User: A phenylalanine on a strand beside a helical stretch is the landmark of this site on an ABM domain-containing protein from Pseudomonas. My binder is a nanobody, numbered sequentially rather than by an antibody scheme.

Target: MAKLVRSIIELETQMDESLHLEILLLLNNIKKNSPRCAGGTFKKNPSSGEWLIELVWYDAASMLAHFSSKSLQVLLKLLASRCSRLSFGEVSNTATLSCAASA

Starting nanobody: EVQLLESGGGLVQPGGSLRLSCAASGRIGSIYYMAWFRQAPGKERELVSEIFGNGSQGYADSVKGRFTISRDNSKNTLYLQMNSLKPEDTAVYYCNAIVYGGGRFTLYWGQGTLVTVSS

How do the two meet?

Reply: Nothing here is measured in a lab: the structures are predicted, and each effect is judged by a model's score for the interface. The landmark is the target's Phe88. The binder's CDR3 runs along that strand, with Phe105 and Leu107 making backbone hydrogen bonds to target Phe88 and Leu86, while Arg104 forms a salt bridge with target Glu10. On the helical side, the binder's Tyr32, Phe52, Glu50 and Phe37 meet the target's Leu76, Gln73, Lys77 and Ser81, respectively. Each step is one binder mutation, made on the running best and compared with it.

User: What does N54D do in CDR2?

Reply: It scores above the start and becomes the running best. Asn54 only grazes the target's Gln73, while Asp54 lightly touches both Gln73 and Lys70. A negative charge near that lysine plausibly explains the gain.

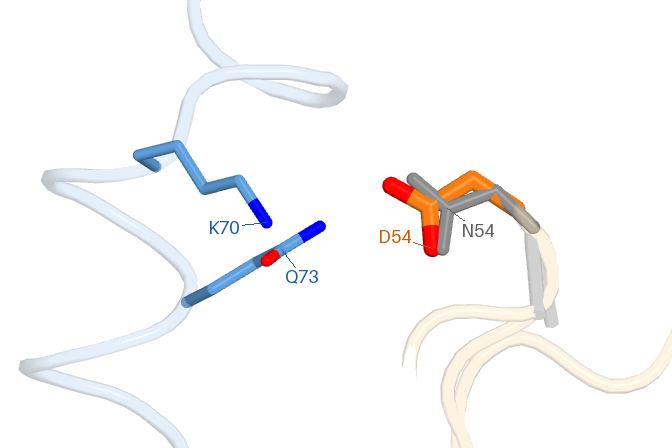
N54D beside target Lys70 and Gln73, with the old side chain gray, the new one orange and target residues blue. Throughout, dashed lines are the polar contacts of just the one model drawn; a bond that most other predictions lack is treated as absent in the text.

User: And T106W, in CDR3?

Reply: Predicted binding is essentially unchanged, so Thr106 stays. Threonine and tryptophan both rest against the target's Ser87. The large ring appears to be tolerated without finding another partner.

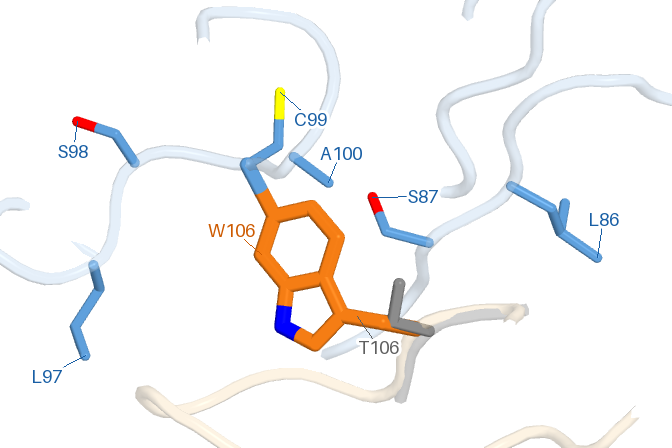
T106W with target Leu86, Ser87 and Leu97 through Ala100.

User: What about G103R, in the same loop?

Reply: The score is about level, and the running best keeps Gly103. Neither glycine nor arginine makes lasting contact with the target, so the added charge seems to have nothing to work on.

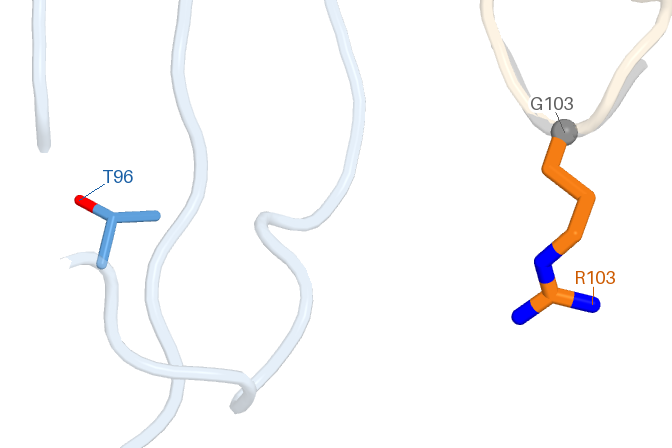
G103R shown with target Thr96.

User: How does I98L fare in CDR3?

Reply: It scores far below the running best. The binder's Ile98 just brushes the target's hydrophobic Leu76, Leu86 and Phe88, yet with leucine the model finds no reliable binding arrangement. The two side chains are the same size and differ in where they branch, so shape may matter here, perhaps for supporting the loop.

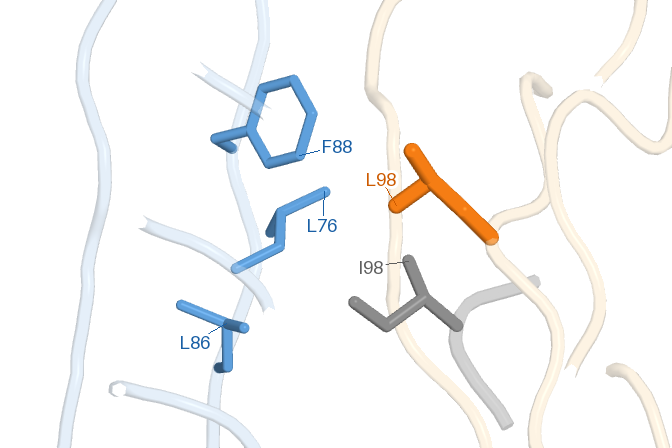
I98L with target Leu76, Leu86 and Phe88.

User: What happens with F105Y, also in CDR3?

Reply: Predicted binding is improved, and N54D/F105Y is now the running best. Phenylalanine lies against the target's Phe67 and Phe88 and forms a backbone hydrogen bond with Phe88. Tyrosine keeps both interactions with Phe88 but no longer packs against Phe67. Its hydroxyl has no evident partner, so the contacts leave the gain unexplained.

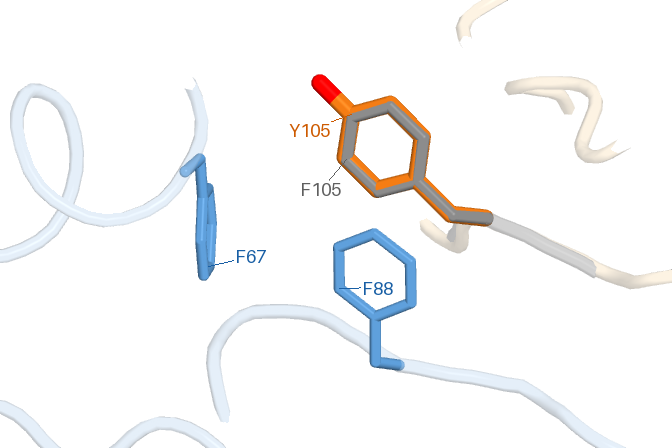
F105Y beside target Phe67 and Phe88.

User: How about Y32I in CDR1?

Reply: By the score it is far inferior. The binder's Tyr32 nestles against target Phe67, Leu76 and Phe88 and hydrogen-bonds to the backbone of Phe67. Isoleucine has neither the ring nor the hydroxyl, and the complex can no longer be modelled with confidence.

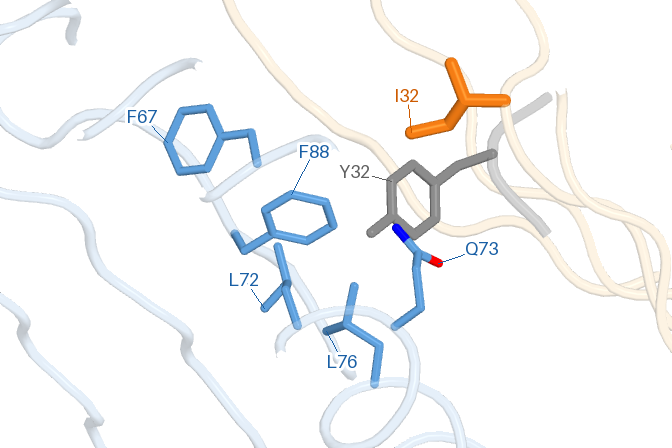
Y32I with target Phe67, Leu76 and Phe88.

User: And Y32T?

Reply: Predicted binding is greatly reduced, again without a dependable structure. Threonine has a hydroxyl, but it is probably too short to reach the target's Phe67 backbone or cover the hydrophobic patch as tyrosine does.

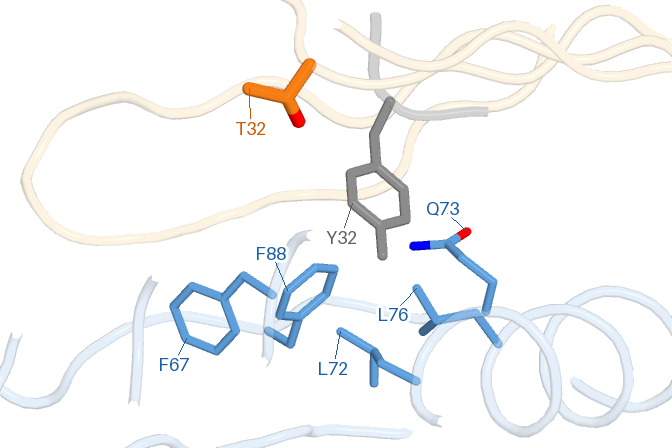
Y32T with target Phe67, Leu76 and Phe88.

User: What does Y32L give?

Reply: It scores below the running best, though less severely, and Tyr32 stays. Leucine still packs against the target's Leu76 and Phe88 but loses both the hydrogen bond and the packing with Phe67. The binder's Arg104 and Tyr105 gain hydrogen bonds to target Ser87, which do not make up the difference. Leucine may mimic part of the ring better than the beta-branched isoleucine and threonine, but of the four, only tyrosine seems to do the whole job.

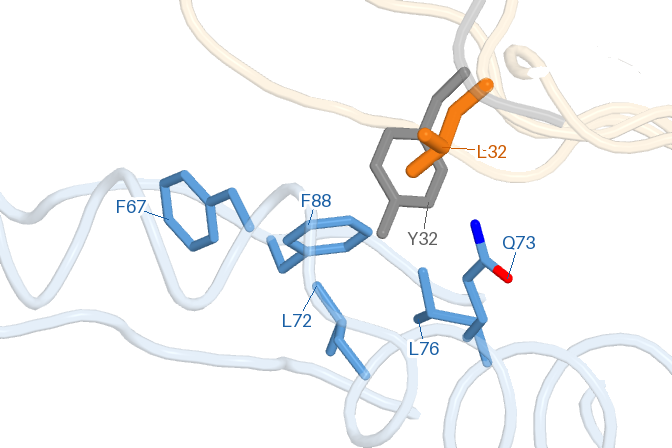
Y32L with target Phe67, Leu76 and Phe88.

User: What is the effect of L107S in CDR3?

Reply: The score falls far below the running best, and no trustworthy complex emerges. The binder's Leu107 lies against target Ala80 and Leu86 and shares backbone hydrogen bonding with Leu86. Serine could offer the same backbone, so the likely loss is the hydrophobic side chain spanning the target's helix and strand.

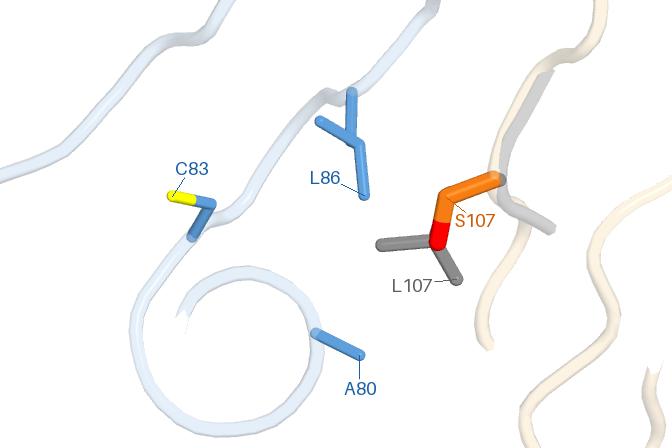
L107S with target Ala80, Cys83 and Leu86.

User: And S56R in CDR2?

Reply: This mutation is much inferior by the score. Ser56 hardly touches the target's Lys70 and Gln73, whereas arginine hydrogen-bonds to Gln73. However, the binder's Asp54, which in the running best has a salt bridge with Lys70 and a hydrogen bond to Gln73, loses both. The long, positive side chain seems to trade two useful interactions for one.

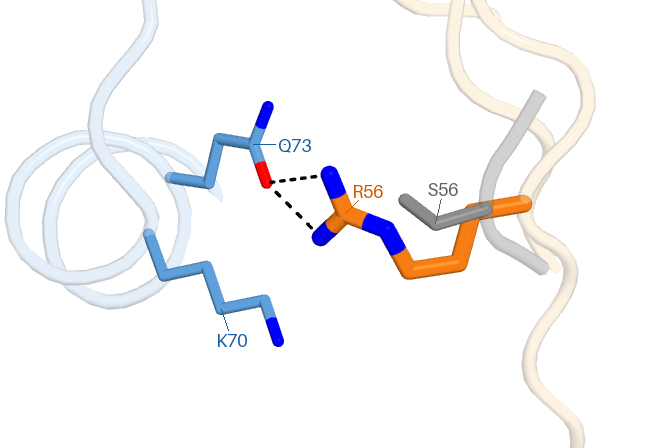
S56R beside target Lys70 and Gln73.

User: What does I98W do in CDR3?

Reply: It scores far lower, and the model cannot place the binder with confidence. Isoleucine's light touch on target Leu76, Leu86 and Phe88 might suggest spare room, but tryptophan's double ring probably does not fit the space.

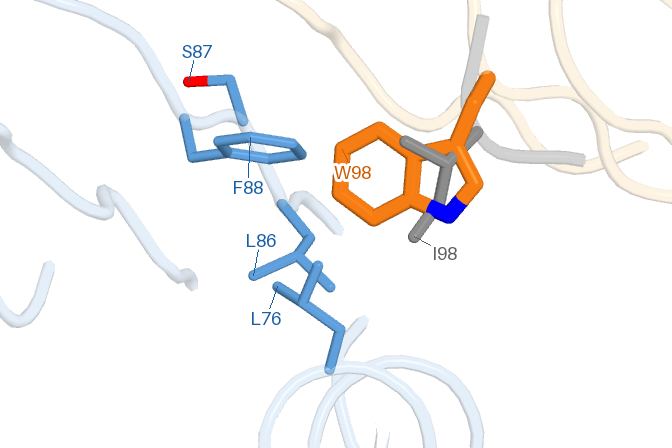
I98W with target Leu76, Leu86, Ser87 and Phe88.

User: How does N96Q turn out, at the base of CDR3?

Reply: Predicted binding is reduced, so Asn96 is kept. Both amides hydrogen-bond to the backbone of the target's Ala80. Glutamine also packs against that alanine, and the binder's Tyr105 gains contact with target Phe67. These additions do not explain a drop, though the extra methylene could make the fit less favorable.

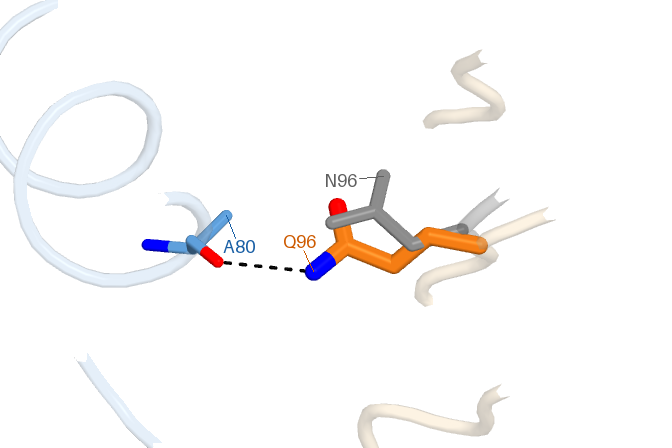
N96Q beside target Ala80.

User: What about F52H in CDR2?

Reply: It is far inferior by the score. The binder's Phe52 rests on the target's Gln73, while the histidine version yields no convincing docked structure. A smaller, more polar ring is apparently a poor substitute for that broad nonpolar face.

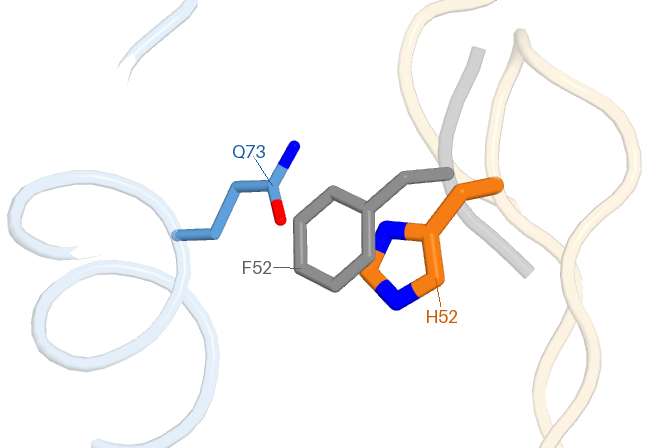
F52H beside target Gln73.

User: And F52S?

Reply: Predicted binding is sharply reduced. Serine scarcely reaches the target's Gln73, and two other hydrogen bonds disappear: binder Asp54 to Gln73, and binder Asn96 to the target's Ala80 backbone. Taken with histidine, this suggests that the phenyl ring helps seat the nanobody along the helix.

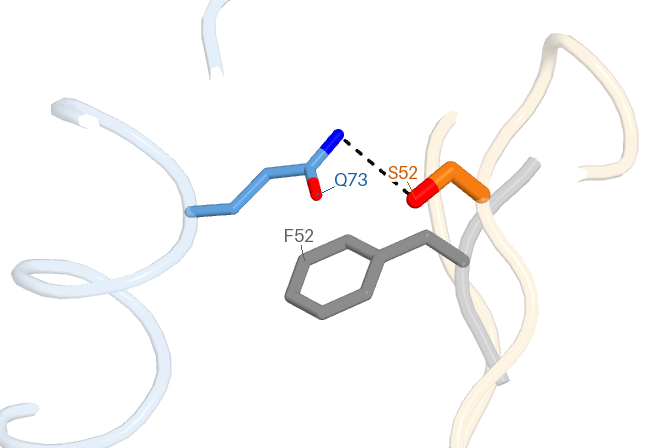
F52S beside target Gln73.

User: What comes of R104N in CDR3?

Reply: It scores far below the running best, leaving the binder's position uncertain. Arg104 forms a salt bridge with the target's Glu10, hydrogen-bonds to Ser87 and the Phe88 backbone, and packs against both of those residues. Short, neutral asparagine cannot supply the charge and probably lacks the reach for this network.

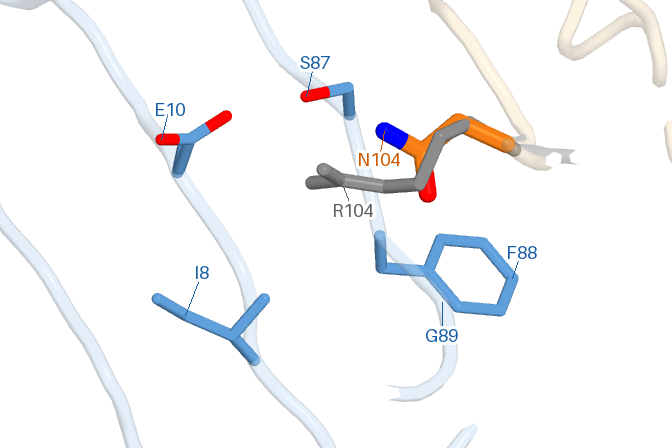
R104N with target Ile8, Glu10, Ser87, Phe88 and Gly89.

User: How does Y33H do in CDR1?

Reply: By the score it is much inferior. The binder's Tyr33 sits against target Ala80, but histidine keeps no consistent target contact. The hydrogen bonds from binder Asp54 to Gln73 and from binder Asn96 to Ala80 also go. The larger ring may therefore steady more of the interface than it touches.

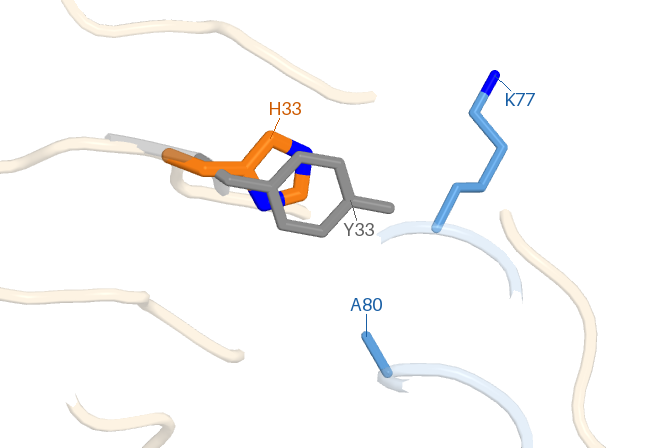
Y33H with target Lys77 and Ala80.

User: And I98F, back in CDR3?

Reply: Predicted binding is greatly reduced. Phenylalanine does press against the target's Leu76, Leu86 and Phe88, which isoleucine only skims, and binder Arg104 gains contact with target Ile8. But the binder's Asp54 loses its links to Lys70 and Gln73, and Asn96 loses its bond to Ala80. The ring may shift the binder away from its helix contacts. Since same-sized leucine also scores poorly, the position seems to need isoleucine's particular shape.

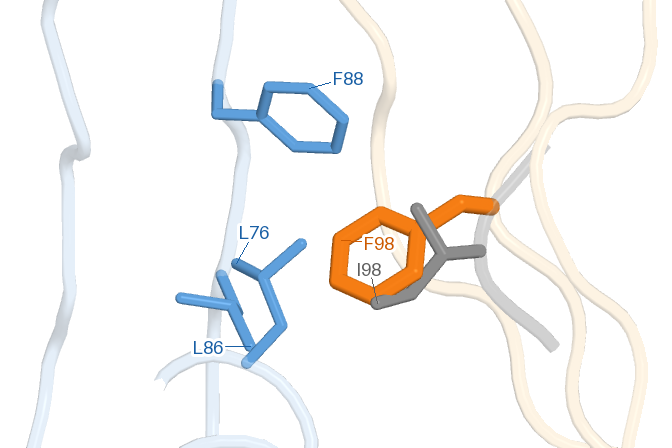
I98F with target Leu76, Leu86 and Phe88.

User: What does E50W do in CDR2?

Reply: It scores far above the running best and is carried forward. Glu50 packs against the target's Lys77 and forms a salt bridge with it. Tryptophan gives up the salt bridge but keeps the packing, and the binder's Tyr33 and framework Leu47 now close in on Lys77 too. Lysine has a long hydrocarbon stem, and its charge can interact favorably with aromatic rings, so this enclosure probably suits it better than the charge pair does.

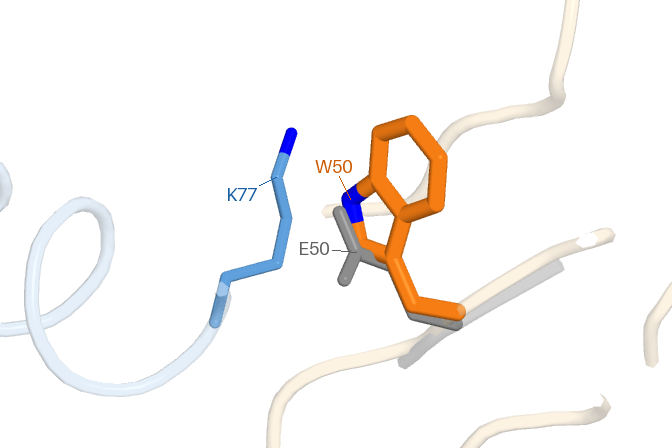
E50W beside target Lys77.

User: Which design is best overall?

Reply: E50W/N54D/F105Y is far superior to the start by the score. Its interface is predicted with confidence, though whether it really binds is unknown.

Final nanobody: EVQLLESGGGLVQPGGSLRLSCAASGRIGSIYYMAWFRQAPGKERELVSWIFGDGSQGYADSVKGRFTISRDNSKNTLYLQMNSLKPEDTAVYYCNAIVYGGGRYTLYWGQGTLVTVSS

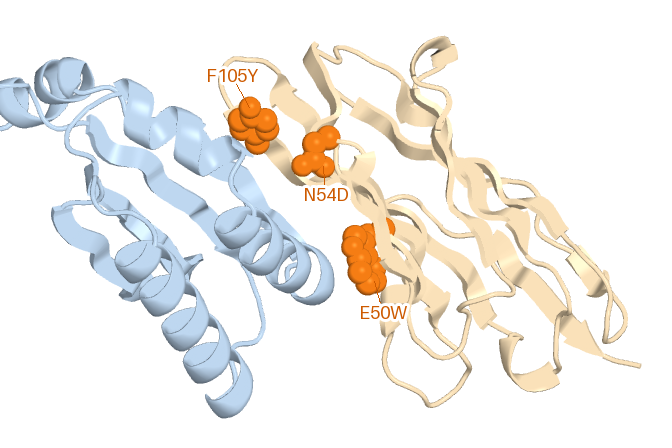
The whole final complex, with the target pale blue, the binder pale orange and the E50W/N54D/F105Y side chains as orange spheres.

User: What does this target want from a binder?

Reply: Along the target's strand, the predictions favor a CDR3 that pairs backbone to backbone with Leu86 and Phe88. It carries tyrosine at 105 against Phe88, hydrophobic leucine at 107 against Ala80 and Leu86, and long, positive arginine at 104 reaching Glu10. Binder positions 103 and 106 each tolerate a larger residue without benefit.

On the helical side, they favor aromatic binder residues: Tyr32 covering target Leu76 and Phe88 while bonding to the Phe67 backbone, Phe52 on Gln73, and Trp50 with Tyr33 around Lys77. Polar support comes from the binder's Asp54, paired with Lys70 and Gln73, and its short Asn96, bonded to the Ala80 backbone.

The predictions argue against shrinking the binder's rings at 32, 33 and 52, shortening Arg104 or Leu107, lengthening Asn96, or placing arginine at 56. They also disfavor replacing Ile98 with leucine or an aromatic: even where added bulk makes more local contact, it can cost the polar interactions along the helix.